Designing a minibinder for a bacterial L-dopachrome isomerase

The target, L-dopachrome isomerase: MPTLRILTNVSVQPDVRQSLLARASSAVAEMLGKPESYVMVVLEDGRDIIFGGSFDPTAYLELKSLGLPEDRTPDFSKTLCALVSDLLSVPPGRVYIEFASPPRHLFGWNSGTF

The starting binder, 64 residues long: SEEEREENLRYMYNLRRQIRRLRRIIRRLRSGNPGGEGQEQLEFYEEMLEYTEEELEEVERALQ

The site lies in the target's loops: M1, K34, P35, S37, Y38, L66, R104, H105 and W109 through F114. All structures and outcomes here are computed predictions, not measurements. Each mutant is built on, and compared with, the best design so far, called the incumbent. Position numbers in mutations refer to the binder.

1. What follows from Y to Q at position 11 in helix 1, with F to L at 44 and E to Y at 47 in helix 2? The mutant is predicted to diminish binding. Neither it nor the start docks convincingly, so contacts offer no explanation.

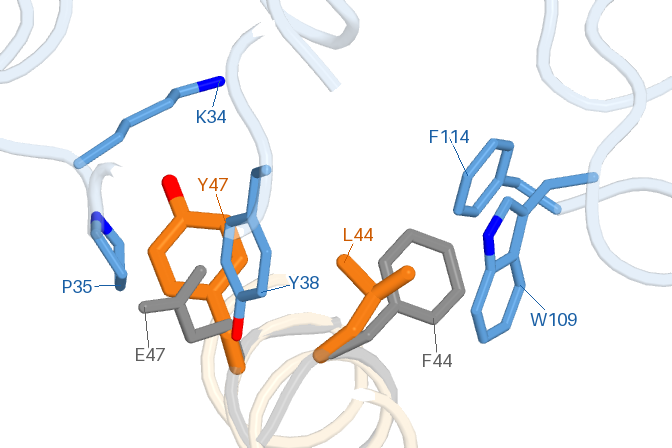
Mutations at 44 and 47 near target P35, Y38 and W109, with old side chains gray, new ones orange and target residues blue. Each close-up shows one of several predicted models, with close polar atoms joined by dashes; the description keeps to bonds found in a majority of the models.

2. How about Q to H at position 18, L to A at 22 and Y to E at 51? These are expected to hurt. Shrinking leucine and replacing tyrosine both remove nonpolar surface, but no reliable pose links that to the result.

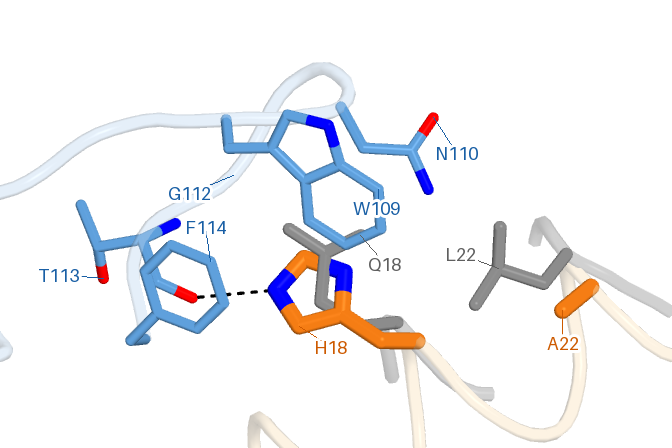
Q to H at 18 and L to A at 22, near target W109, N110 and F114.

3. Does it matter if we change R to S at position 21, I to T at 25 and M to I at 48? The score is about level, and the binder's placement remains uncertain.

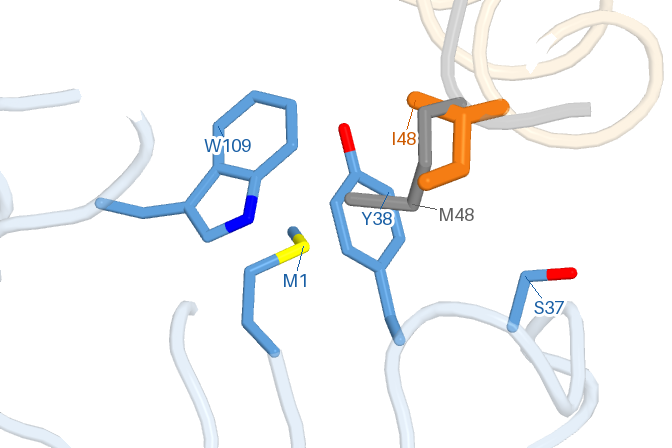
M to I at 48, near target M1, Y38 and W109.

4. What does Y to W at position 51, in helix 2, do alone? Predicted binding is essentially unchanged. The ring is larger, but there is no dependable interface in which to judge its fit.

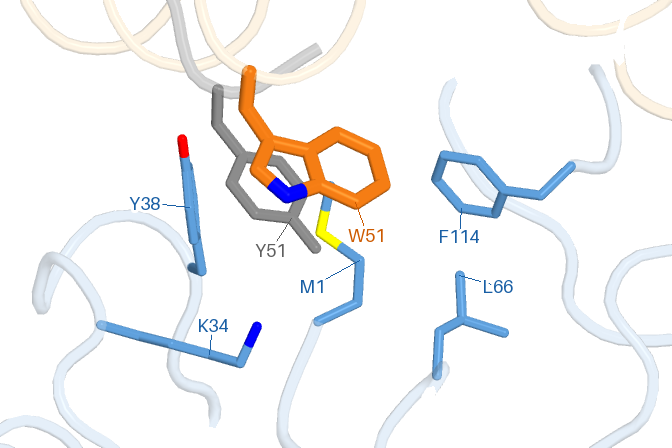
Y to W at 51, near target Y38, L66 and F114.

5. What of three helix 1 mutations, N to I at position 14, L to K at 15 and Q to W at 18? This mutant is inferior by the score, and again lacks a trustworthy pose to show why.

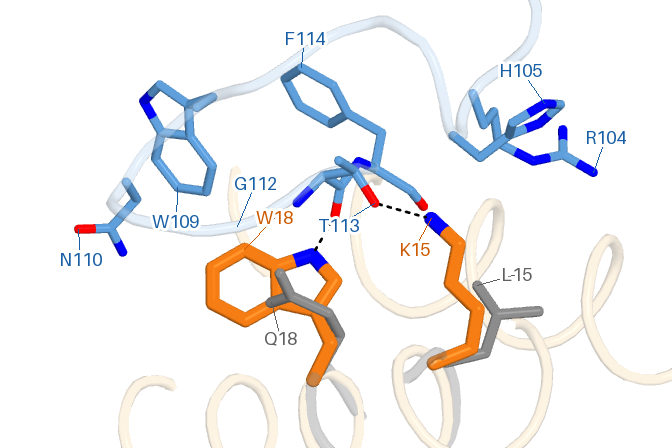
Mutations at 15 and 18, near target W109, T113 and F114.

6. Where do E to K at position 7, Y to F at 11 and E to Y at 47 take us? They are predicted to diminish binding. Docking stays unresolved, and the starting design remains the incumbent.

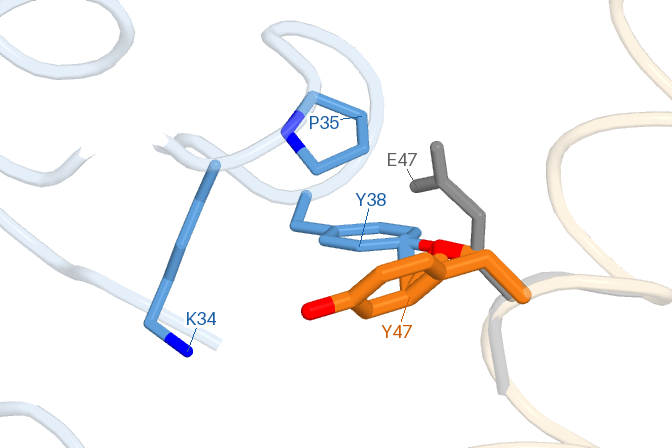
E to Y at 47, near target K34, P35 and Y38.

7. What if Y to F at position 11 comes with L to T at 22 and Y to W at 45? The combination is predicted to boost binding and becomes the incumbent. A credible pose appears: binder F11 rests against target R104 and F114, binder W45 meets target W109 and N110, and binder T22 just grazes that pair. Aromatic packing from both helices plausibly anchors the complex, though no single mutation can take credit.

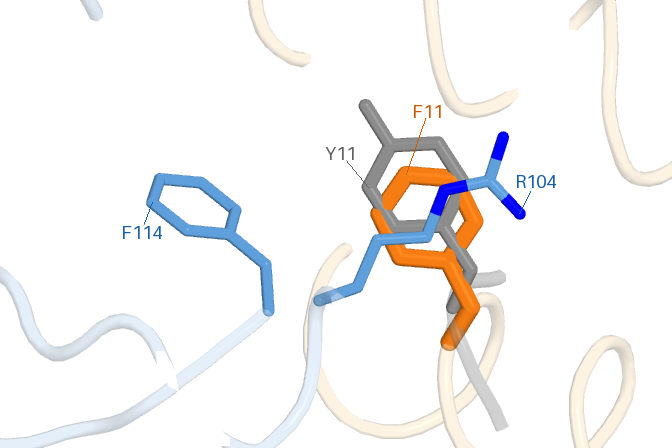
Y to F at 11, near target R104 and F114.

8. How does helix 1 take R to K at position 10, F to V at 11, L to F at 15 and R to N at 21? The set is expected to hurt, and the pose becomes unreliable. In the incumbent, binder R10 hydrogen-bonds to target H105, binder F11 and L15 lie against target F114, and binder R21 bonds to the backbone of target N110 and S111. Disturbing any of these could be responsible.

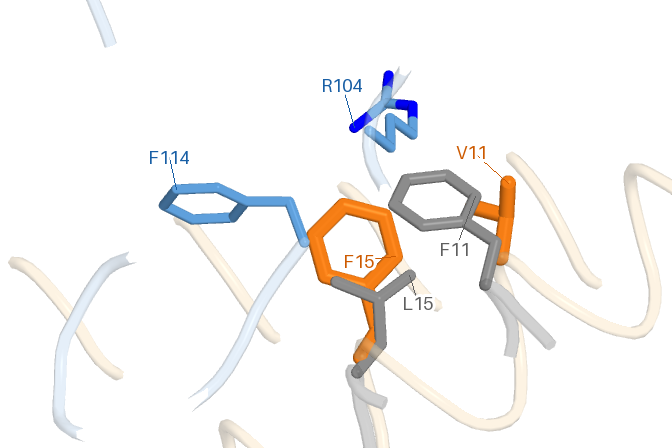
F to V at 11 and L to F at 15, near target R104 and F114.

9. And F to L at position 11 with R to Y at 21? Predicted binding diminishes sharply, with no convincing pose. Leucine lacks the flat ring that lay against target R104 and F114, while tyrosine lacks arginine's flexible hydrogen-bonding reach. Either loss may matter.

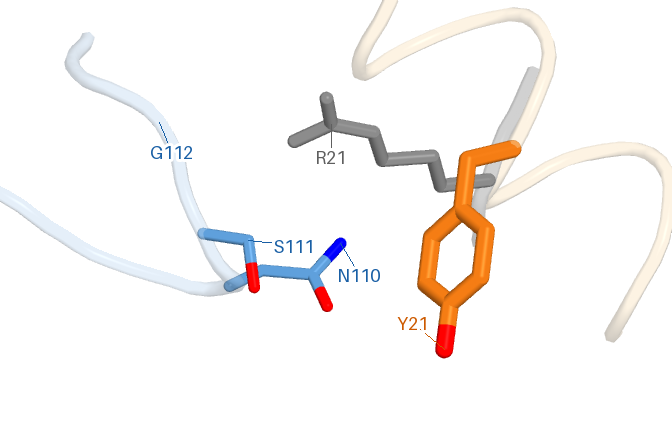
R to Y at 21, near target N110, S111 and G112.

10. What happens with R to S at position 21 alone? The score hardly moves, so the incumbent stays. Serine hydrogen-bonds to target N110, replacing arginine's bonds to the backbone of N110 and S111. A long, charged side chain appears dispensable here.

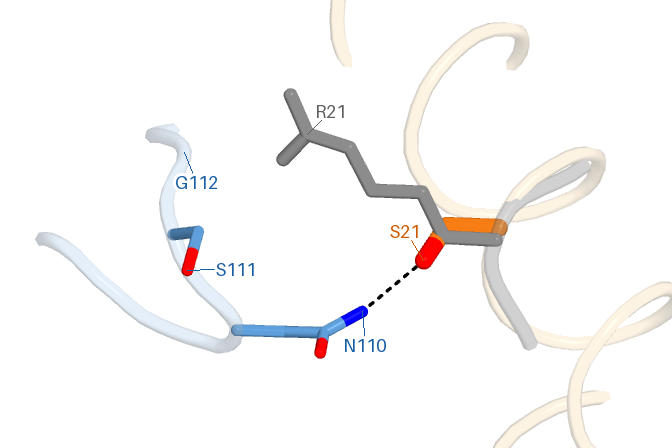
R to S at 21, near target N110 and S111.

11. What comes of Q to H at position 18 in helix 1 and E to D at 47 in helix 2? The pair is expected to help, and is kept. Glutamine hydrogen-bonded to target W109 and N110; histidine nestles among W109, G112 and F114 and bonds to the T113 backbone. A polar ring seems suited to doing both jobs. Aspartate retains glutamate's bond to target S37, loses a backbone bond with Y38 and adds packing on P35. Binder N8 also gains a bond to target R104, while binder Y51 loses one to Y38. The mutations' shares cannot be separated.

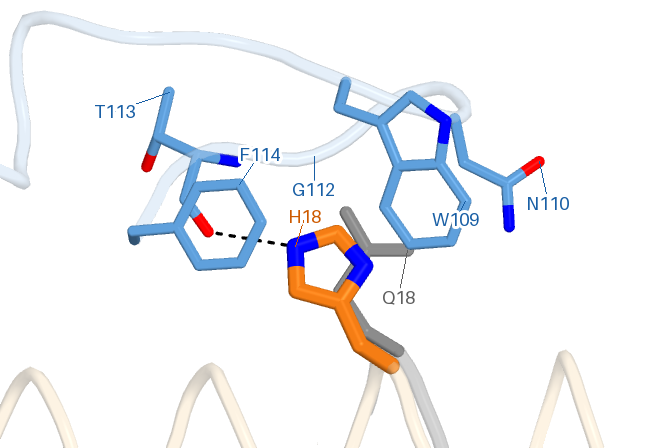
Q to H at 18, near target W109, G112, T113 and F114.

12. What does Y to W at position 51 do in this background? It is superior by the score and is carried forward. Tyrosine lay against target M1 and Y38; tryptophan reaches L66 and F114, while binder F44 and D47 gain packing on target Y38. The broader ring probably fills this nonpolar patch better. It made no difference in mutant 4, suggesting that it needs an established pose.

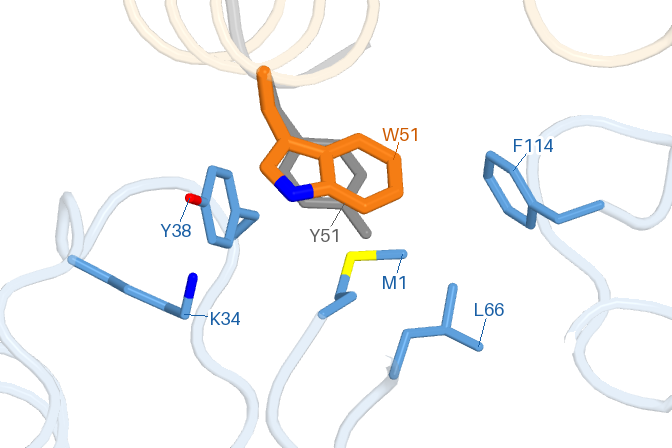
Y to W at 51, near target M1, Y38, L66 and F114.

13. What about M to V at position 48, in helix 2? This is expected to hurt badly, and the pose is no longer credible. Methionine packed against target Y38 and W109. Short, branched valine probably cannot span those rings, and it favors helices less.

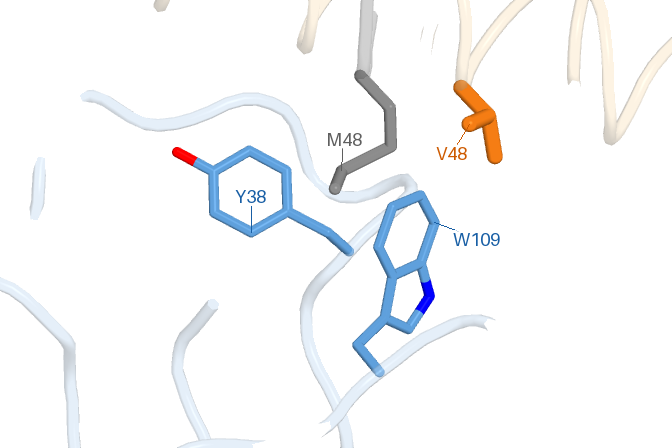
M to V at 48, near target Y38 and W109.

14. How do R to K at position 10, H to Y at 18 and E to L at 43 fare? They are far inferior by the score, and the pose shifts. Lysine loses arginine's hold on target H105. Tyrosine packs on target W109 and N110, giving up histidine's contacts with G112, T113 and F114, and leucine loses a faint touch on S37. Binder N14 also leaves target F114 for W109, so losing the grip on the target's tail is a likely cause.

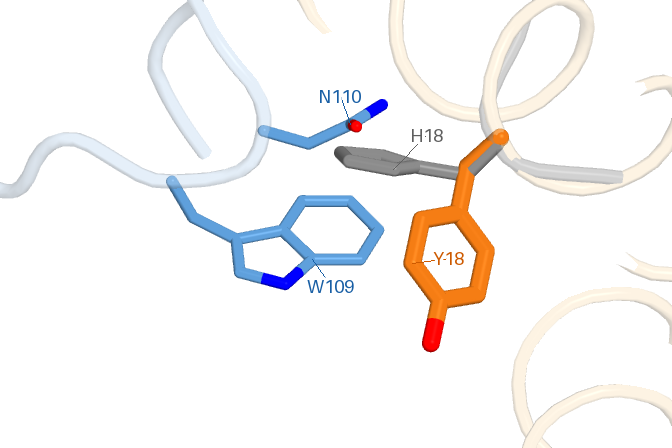
H to Y at 18, near target W109 and N110.

15. What if we combine R to Q at position 10, L to Y at 15, R to E at 21 and F to I at 44? A steep fall in binding is predicted, with no dependable pose. The old residues engaged target H105, F114, N110 and the S37/Y38/W109 patch, respectively, so blame cannot be assigned.

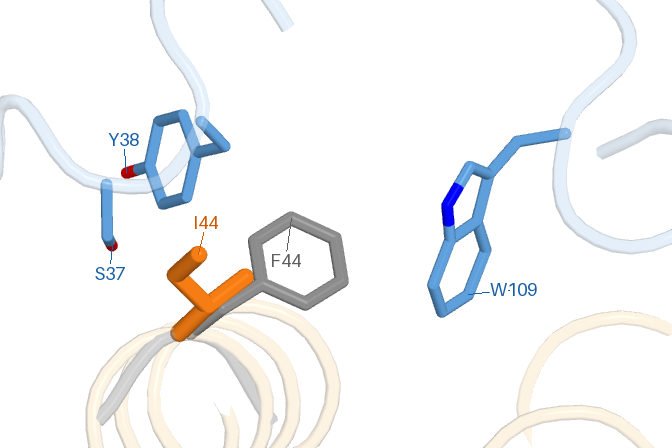
F to I at 44, near target S37, Y38 and W109.

16. What is the effect of E to D at position 7, in helix 1? It is predicted to boost binding, giving a new incumbent. Glutamate only brushed target R104, whereas aspartate forms a salt bridge with it. The charge is the same, so the shorter chain presumably positions it better.

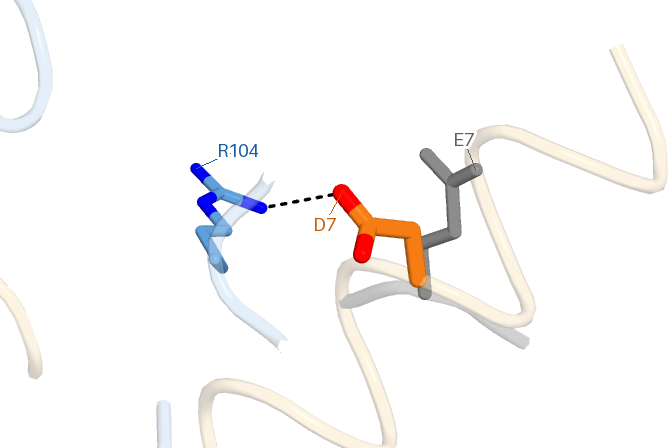
E to D at 7, near target R104.

17. What follows from F to S at position 11, N to K at 14, E to T at 43 and W to F at 51? The mutant is markedly inferior by the score. Serine trades ring packing for a bond to the target's F114 backbone, and lysine moves asparagine's bond from F114 to T113. Positions 43 and 51 keep their partners. Binder E55 and E58 gain salt bridges to target R104, but binder D7 and N8 lose that arginine, and binder L15 leaves target F114. The new polar contacts apparently cannot repay helix 1's losses.

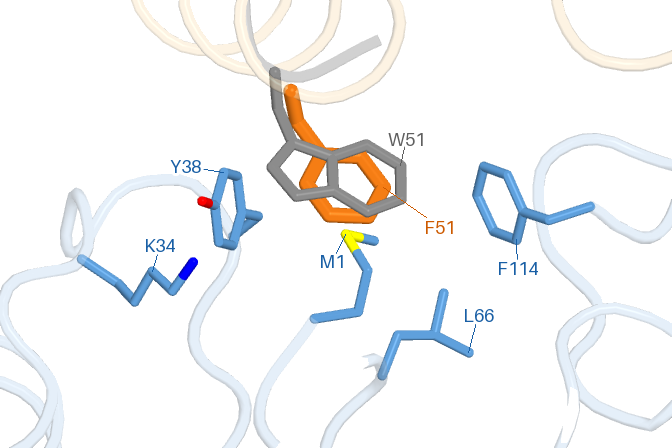
W to F at 51, near target M1, L66 and F114.

18. What of G to N at position 35 in the connecting loop, with Q to R at 39, E to R at 43 and T to M at 52 in helix 2? These are expected to help, and all are kept. Positions 35 and 39 stay clear of the target, and 43 still only skims target S37. Methionine reaches target W109, which threonine did not. That packing is a plausible explanation, though changed charge or loop shape could contribute.

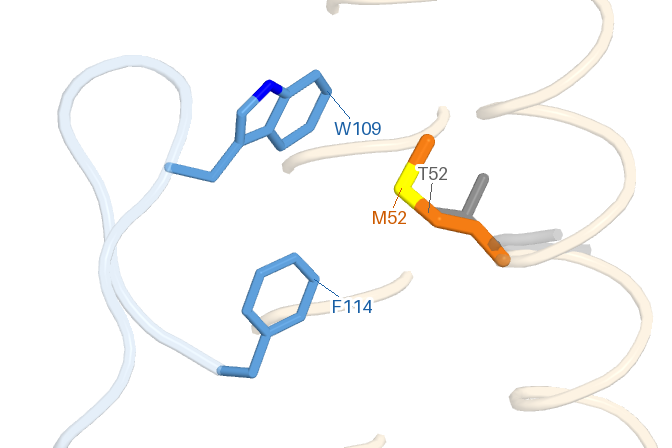
T to M at 52, near target W109 and F114.

Mutant 18 is the best design overall, far superior to the start by the score, with a confidently predicted interface: SEEEREDNLRFMYNLRRHIRRTRRIIRRLRSGNPNGEGREQLRFWEDMLEWMEEELEEVERALQ

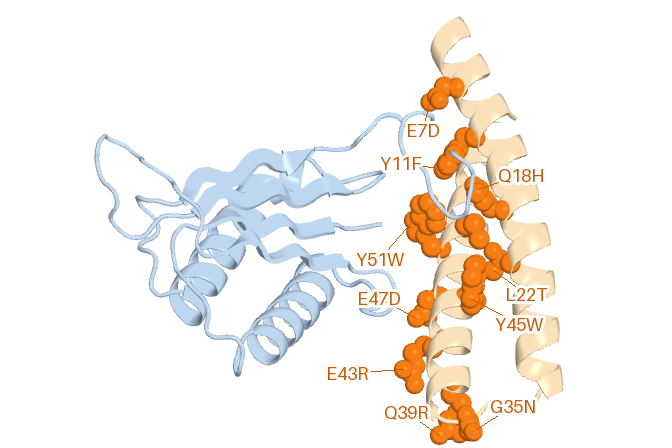
The final complex, target pale blue and binder pale orange, with side chains that differ from the start as orange spheres.

What does this target want? The predictions favor nonpolar packing around its Y38, W109 and F114. The binder supplies aromatic rings at F11, F44, W45 and W51, leucine at 15, and flexible methionines at 48 and 52. Around these, the predictions favor well-placed polar groups: binder D7 and N8 for target R104, R10 for H105, N14 and H18 for the tail's backbone, and D47 for S37. Position 21 accepts arginine or serine beside target N110.

The clearest single support is for aspartate at 7 and, once the binder is docked, tryptophan at 51 and methionine at 48. The predictions argue against valine at 48. They also disfavor removing the ring at 11 or replacing R10, although those mutations only ever appear alongside others.